# Side-chain edits in a minibinder against pectate lyase

The target, a pectate lyase sequence from Aspergillaceae: MKPSFITAILSSIIALTSATPVKKQVFNVGLTFYGVDGSSYGETFPADTTLVKIDNPTVVQSIYSNGGGFCTITGVDGSTVVIAGEGNYTVTPAQAQARGSCDNL

The starting minibinder, of 86 residues: SMAARMRRKMRKLRRMYYKVLDLVEESKNLEAKKYMVEPMLRLVRDFRRDNSQGLSEELEEEMEEMLEEMEETLEETLEEIEEAMQ

Predicted complex (target, then binder):
Amino acid sequence: MKPSFITAILSSIIALTSATPVKKQVFNVGLTFYGVDGSSYGETFPADTTLVKIDNPTVVQSIYSNGGGFCTITGVDGSTVVIAGEGNYTVTPAQAQARGSCDNL
Amino acid sequence: SMAARMRRKMRKLRRMYYKVLDLVEESKNLEAKKYMVEPMLRLVRDFRRDNSQGLSEELEEEMEEMLEEMEETLEETLEEIEEAMQ
Repeated sequence: MKPSFITAILSSIIALTSATPVKKQVFNVGLTFYGVDGSSYGETFPADTTLVKIDNPTVVQSIYSNGGGFCTITGVDGSTVVIAGEGNYTVTPAQAQARGSCDNL
Repeated sequence: SMAARMRRKMRKLRRMYYKVLDLVEESKNLEAKKYMVEPMLRLVRDFRRDNSQGLSEELEEEMEEMLEEMEETLEETLEEIEEAMQ
């Protein structure tokens, strides 16, 4: 009985996390967070679903993406923003952002 | 191979899709639900546009069946949200 391709796929994923025979770079997603006070800050997220903590108390009203990623960004009070492509995304209600993760296709 | 890359992209899109459905179900705010569904629907449509060439007939059928199901569900969900907001 032949081993399934599912097993090979899982082995590939593990190898990508534990072996780097070529300097494989993870694409990074950059997002810009706009505060209600007119301030802004940037944060970068590896496009590999890694959860990144955001340690910035700014009360954020919107998030800008220049595209290239799919992100879920969660605020300190439970807001959730799904970012899929270039554009501005409203944080409802405005609040500081706590964490995010991004992926790409 | 090209087919293997496409099937990997399809699995990733499916994972994103189910994550959005879960987030929508958990949300208690209709406007927040809308802002989750609309970007996902756009991603599904962009996926079809960006990956419509160079596929075998079999893979194209698989992709289209998946995308049609996703789009139908997301469109129905968005309609329900918009009705509830009126």

The site lay mostly on the target's strands, where nonpolar F70, V82 and A84 were accompanied by T72, Y89 and acidic D103, with L105 in a loop. The binder faced it with helices 1 and 2. All structures and changes in binding described here were computed, not measured. Each mutant was made from the working design, the best so far, and compared with it.

## L to G at position 43

Set against the starting design, this mutant was far inferior in predicted binding. Leucine on helix 2 had rested against target F70 and L105. Glycine gave no reliable pose, plausibly because it removed that nonpolar surface and loosened the helix.

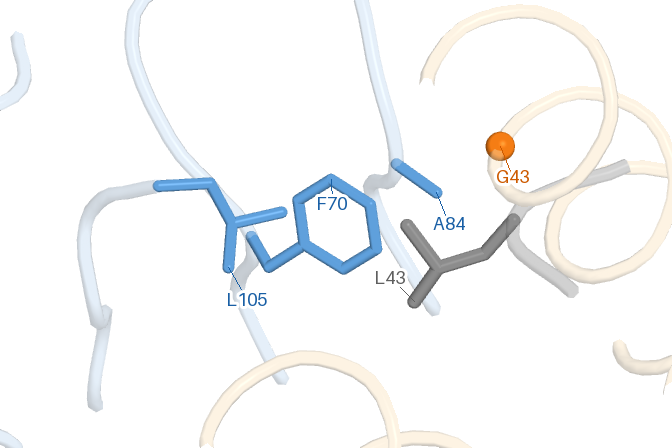
L to G at position 43, with the old side chain gray, the new residue orange, and target F70, A84 and L105 blue. Each close-up shows one of several predicted models, with close polar atoms joined by dashes; the description keeps to bonds found in a majority of the models.

## P to T at position 39

This edit badly hurt predicted binding. Proline on helix 2 had leaned on target Y89, whereas the mutant could not be placed with confidence. Threonine's hydroxyl may have suited the nonpolar surroundings poorly.

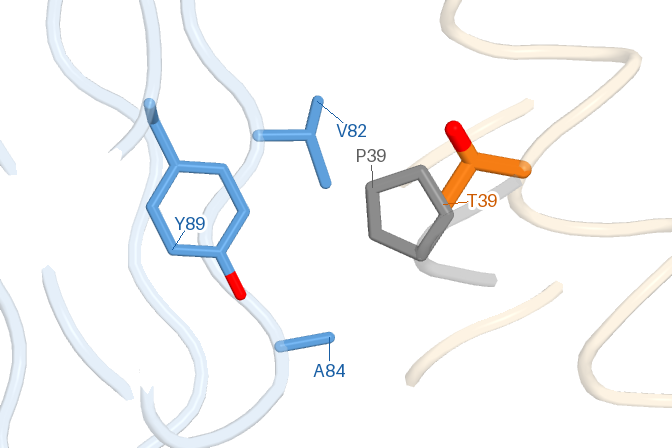
P to T at position 39, with target V82, A84 and Y89.

## Y to Q at position 35

With the working design as baseline, glutamine raised predicted affinity greatly and was carried forward. Tyrosine on helix 2 had only grazed target V82. Glutamine lay against target Y89 and hydrogen-bonded to the T90 backbone, suggesting that its flexible amide anchored the helix to that strand, although contacts also shifted elsewhere.

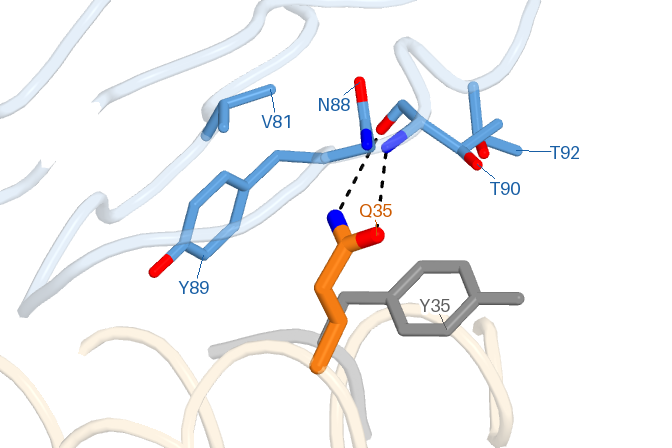
Y to Q at position 35, with target Y89, T90 and T92.

## K to N at position 12

Asparagine was a heavy loser in predicted binding. Lysine on helix 1 had formed a salt bridge with target D103 and a hydrogen bond to the N104 backbone. The shorter, neutral residue kept neither, and a new bridge from binder R15 to target D103 apparently did not compensate.

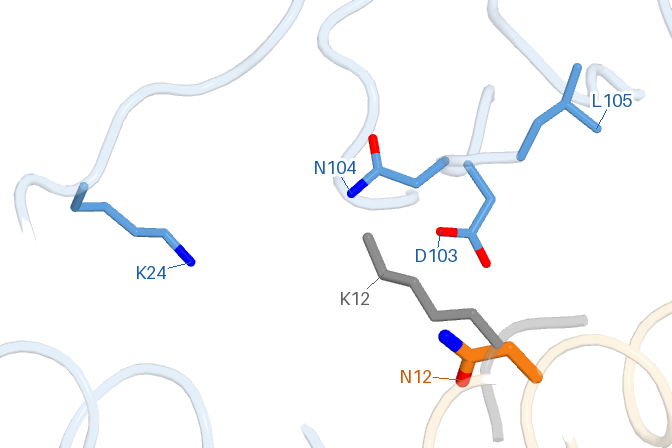
K to N at position 12, with target D103, N104 and L105.

## M to F at position 16

Predicted binding went up, and phenylalanine joined the working design. Methionine on helix 1 had touched target F70, D103 and L105. The ring instead covered F70, C71, T72 and V82, its broad face probably fitting the strands better.

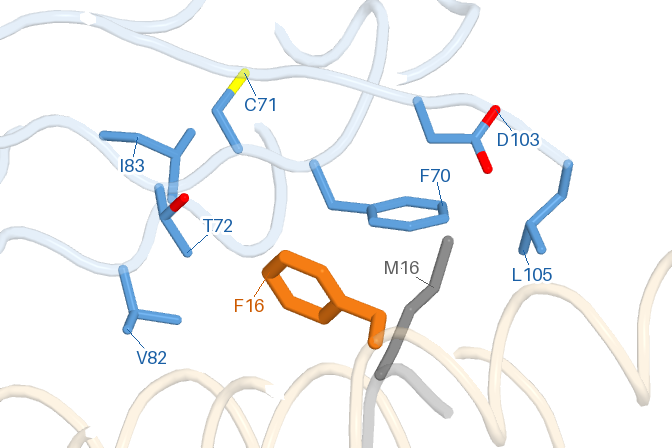
M to F at position 16, with target F70, C71, T72 and V82.

## V to Y at position 20

Against the working design, this mutant's modelled binding was far inferior. Valine on helix 1 had met target V82, but tyrosine found no lasting partner. Binder F16 lost its contact with target T72, and binder K19 its hydrogen bond there, as though the bulky ring had displaced the helix.

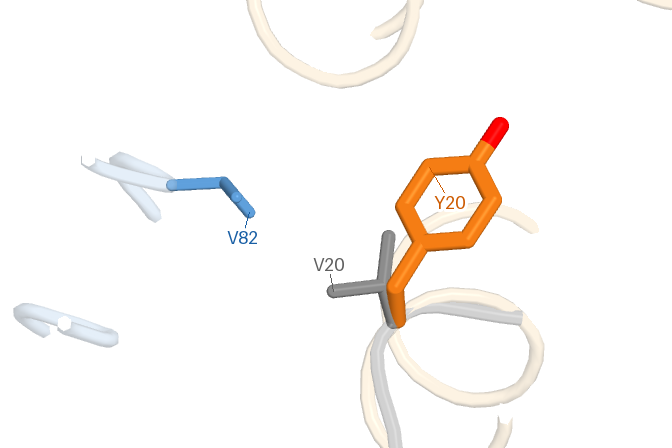
V to Y at position 20, with target V82.

## F to S at position 47

Serine severely hurt predicted binding. Phenylalanine on helix 2 had covered target L105. Small, polar serine made no stable contact, and binder K12 also lost hold of that leucine, probably leaving it exposed.

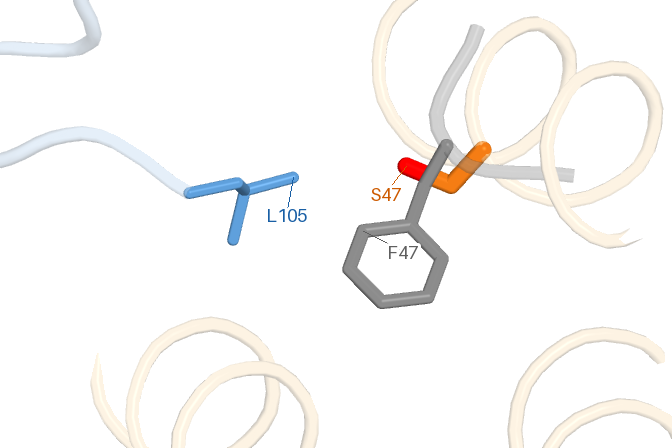
F to S at position 47, with target L105 and the old binder laid onto the new pose.

## P to I at position 39

Isoleucine kept predicted affinity near baseline, so proline stayed. It added target A84 to proline's contacts with V82 and Y89. Losses elsewhere, including the hydrogen bond from binder Q35 to target T92, may have offset the gain.

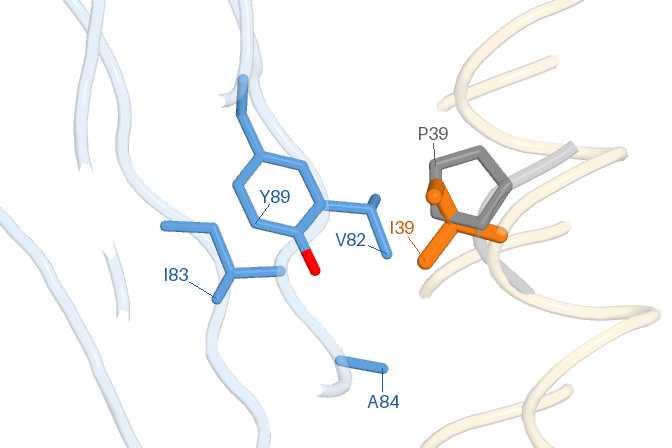
P to I at position 39, with target V82, A84 and Y89.

## F to I at position 16

This mutant lost by a wide margin in predicted binding. Isoleucine retained target F70 but gave up C71, T72 and V82, suggesting that nonpolar character could not replace the ring's reach.

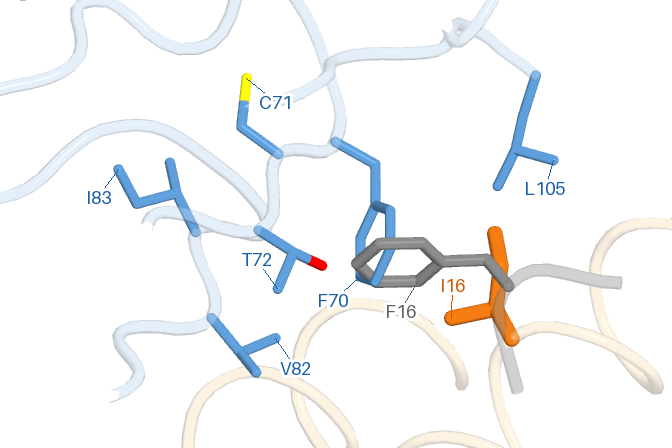
F to I at position 16, with target F70, C71, T72 and V82.

## M to R at position 40

Predicted binding went sharply down, and no dependable pose emerged. This helix 2 methionine had no persistent target contact in the working design, so lost contacts did not explain the result. A charge may have disturbed nearby nonpolar packing.

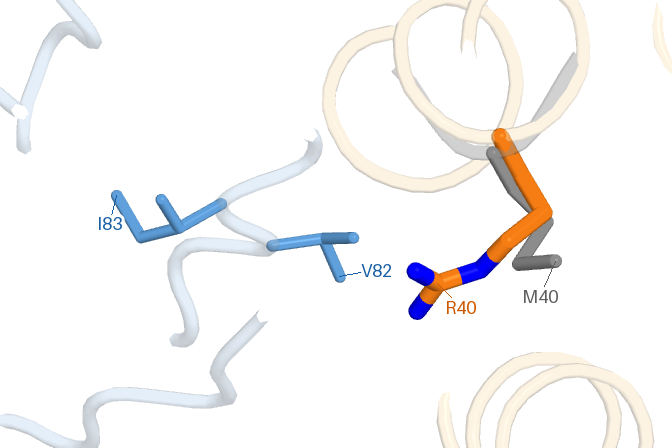
M to R at position 40, laid onto the earlier design's pose, with target V82 and I83.

## L to R at position 43

Compared with the working design, this mutant was far inferior in computed binding. Leucine by then touched target F70 and A84, while arginine kept only A84. Its charged tip was probably costly to bury there.

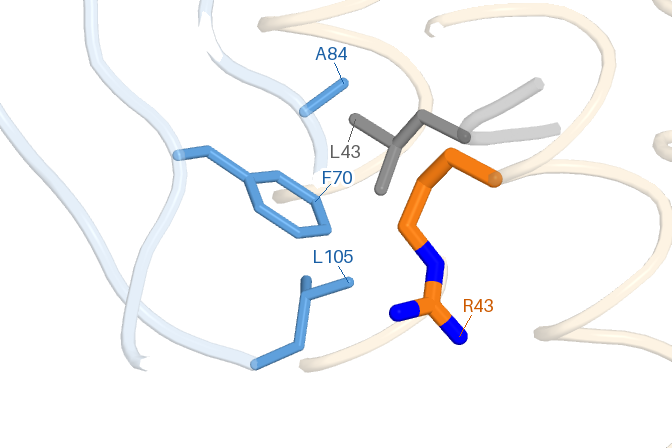
L to R at position 43, with target F70, A84 and L105.

## F to V at position 16

Valine greatly harmed predicted binding and left the pose uncertain. It was presumably too short to span target F70, C71, T72 and V82 as the ring had.

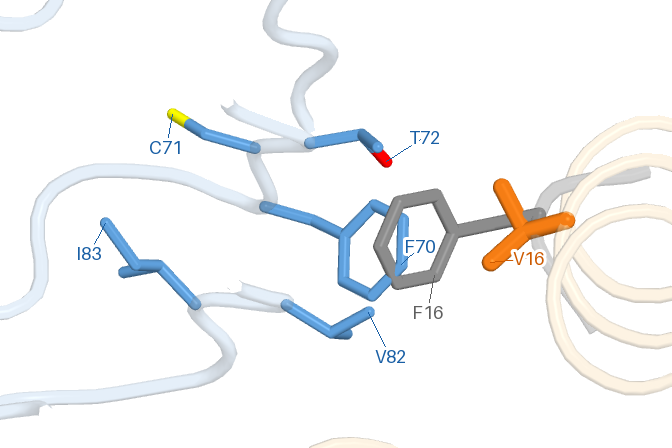
F to V at position 16, with target F70, C71, T72 and V82.

## K to I at position 12

Isoleucine left expected affinity about at baseline, and lysine stayed. The salt bridge to target D103 and the bond to N104 disappeared, but isoleucine nestled against F70 and L105, and binder K19 bonded to target S101. These contacts apparently compensated in a way the asparagine mutant's had not.

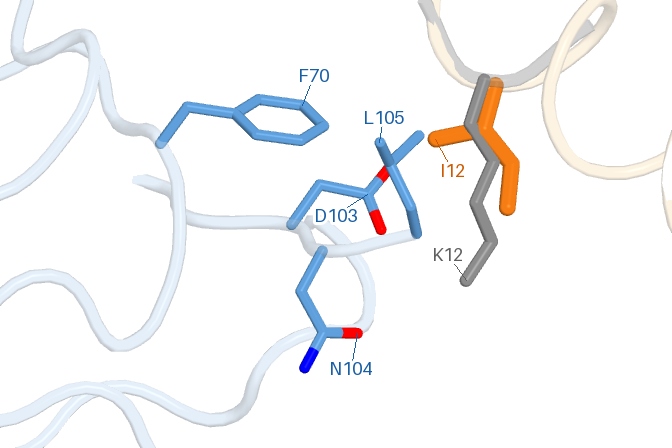
K to I at position 12, with target F70, D103, N104 and L105.

## L to D at position 43

Aspartate lost heavily in predicted binding, with no trustworthy pose. Like glycine and arginine, it probably could not replace leucine's nonpolar fit beside target F70 and A84.

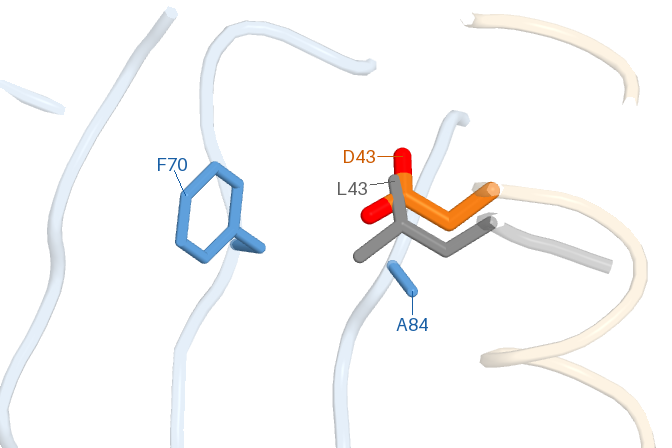
L to D at position 43, with target F70 and A84.

## P to V at position 39

Predicted binding rose, and valine was carried forward. It kept proline's contacts with target V82 and Y89 and added I83 and A84. Binder Q35 and R42 gained hydrogen bonds to the target backbone at T90 and A84, respectively. A compact nonpolar branch seemed to fit best, since larger isoleucine had brought no gain and polar threonine, on an earlier design, had fared far worse.

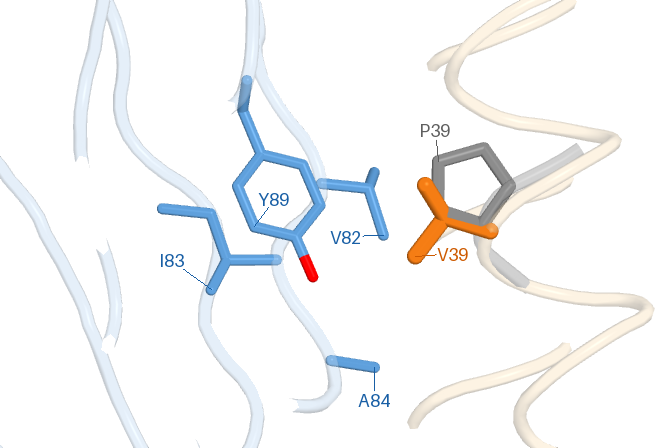
P to V at position 39, with target V82, I83, A84 and Y89.

## M to L at position 6

This mutant was about indistinguishable from the working design in predicted binding and was not kept. Neither residue engaged the target steadily from this part of helix 1.

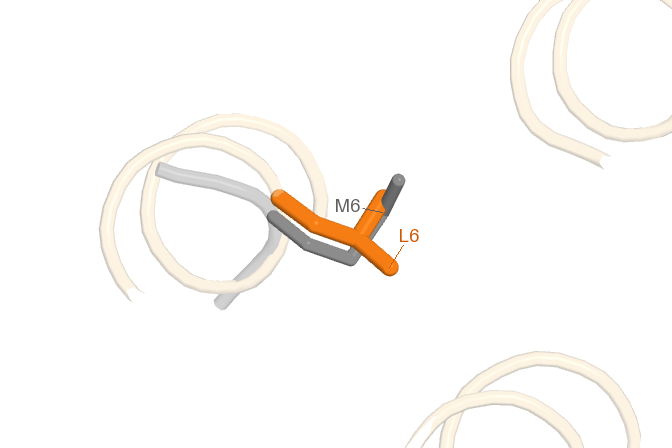
M to L at position 6, with no target residue close enough to draw.

## N to D at position 29

Aspartate scarcely changed predicted binding, so asparagine remained. Either residue in this binder loop merely brushed target T92, probably giving the charge little to act on.

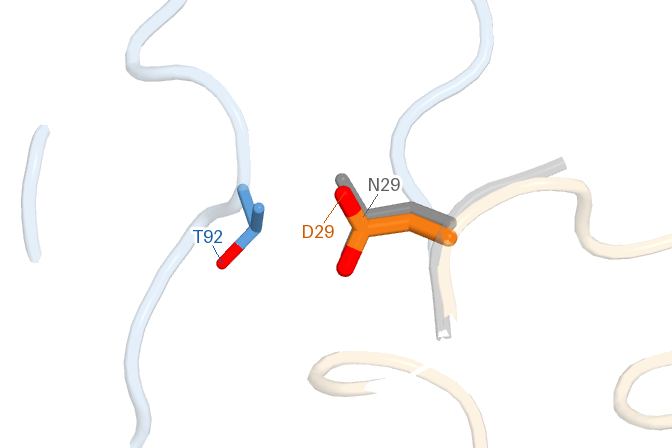
N to D at position 29, with target T92.

## R to K at position 42

Lysine held predicted affinity near baseline and was not adopted. Arginine on helix 2 had hydrogen-bonded to target Y89 and the A84 backbone, whereas lysine made no lasting contact. Those bonds may have added little over bonds to water.

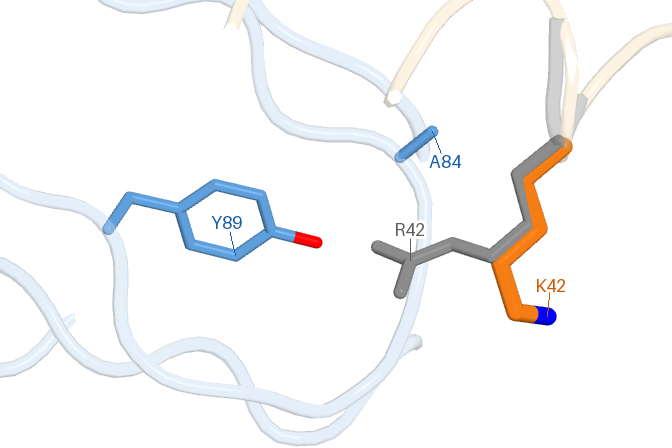
R to K at position 42, with target A84 and Y89.

## The resulting design and the target's preferences

The best design combined Y to Q at position 35, M to F at position 16 and P to V at position 39. Its predicted binding was far better than the starting design's, and its interface was modelled with confidence.

Its sequence: SMAARMRRKMRKLRRFYYKVLDLVEESKNLEAKKQMVEVMLRLVRDFRRDNSQGLSEELEEEMEEMLEEMEETLEETLEEIEEAMQ

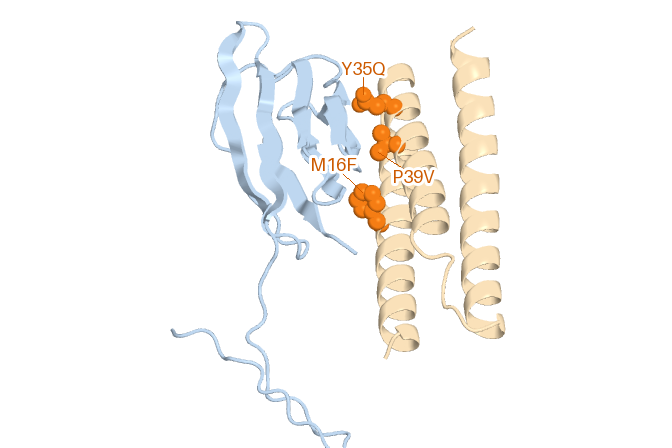
The whole final complex, with the target pale blue, the binder pale orange and the side chains that differ from the start as orange spheres.

The predictions favored nonpolar cover over the target's strands, supported by selected polar contacts. On binder helix 1, this meant an aromatic ring at 16 spanning target F70, C71, T72 and V82, with compact valine at 20. Position 12 needed a side chain that engaged the target, either lysine pairing with D103 or isoleucine lying against F70 and L105.

On helix 2, they favored glutamine at 35 within reach of the target backbone, valine at 39, leucine at 43 and phenylalanine at 47 over target L105. Binder positions 6, 29 and 42 tolerated the conservative edits tried.

The choices to avoid, by these predictions, were asparagine at 12, isoleucine or valine at 16, bulky tyrosine at 20, a small polar residue at 39 or 47, arginine at 40, and glycine or either charge at 43.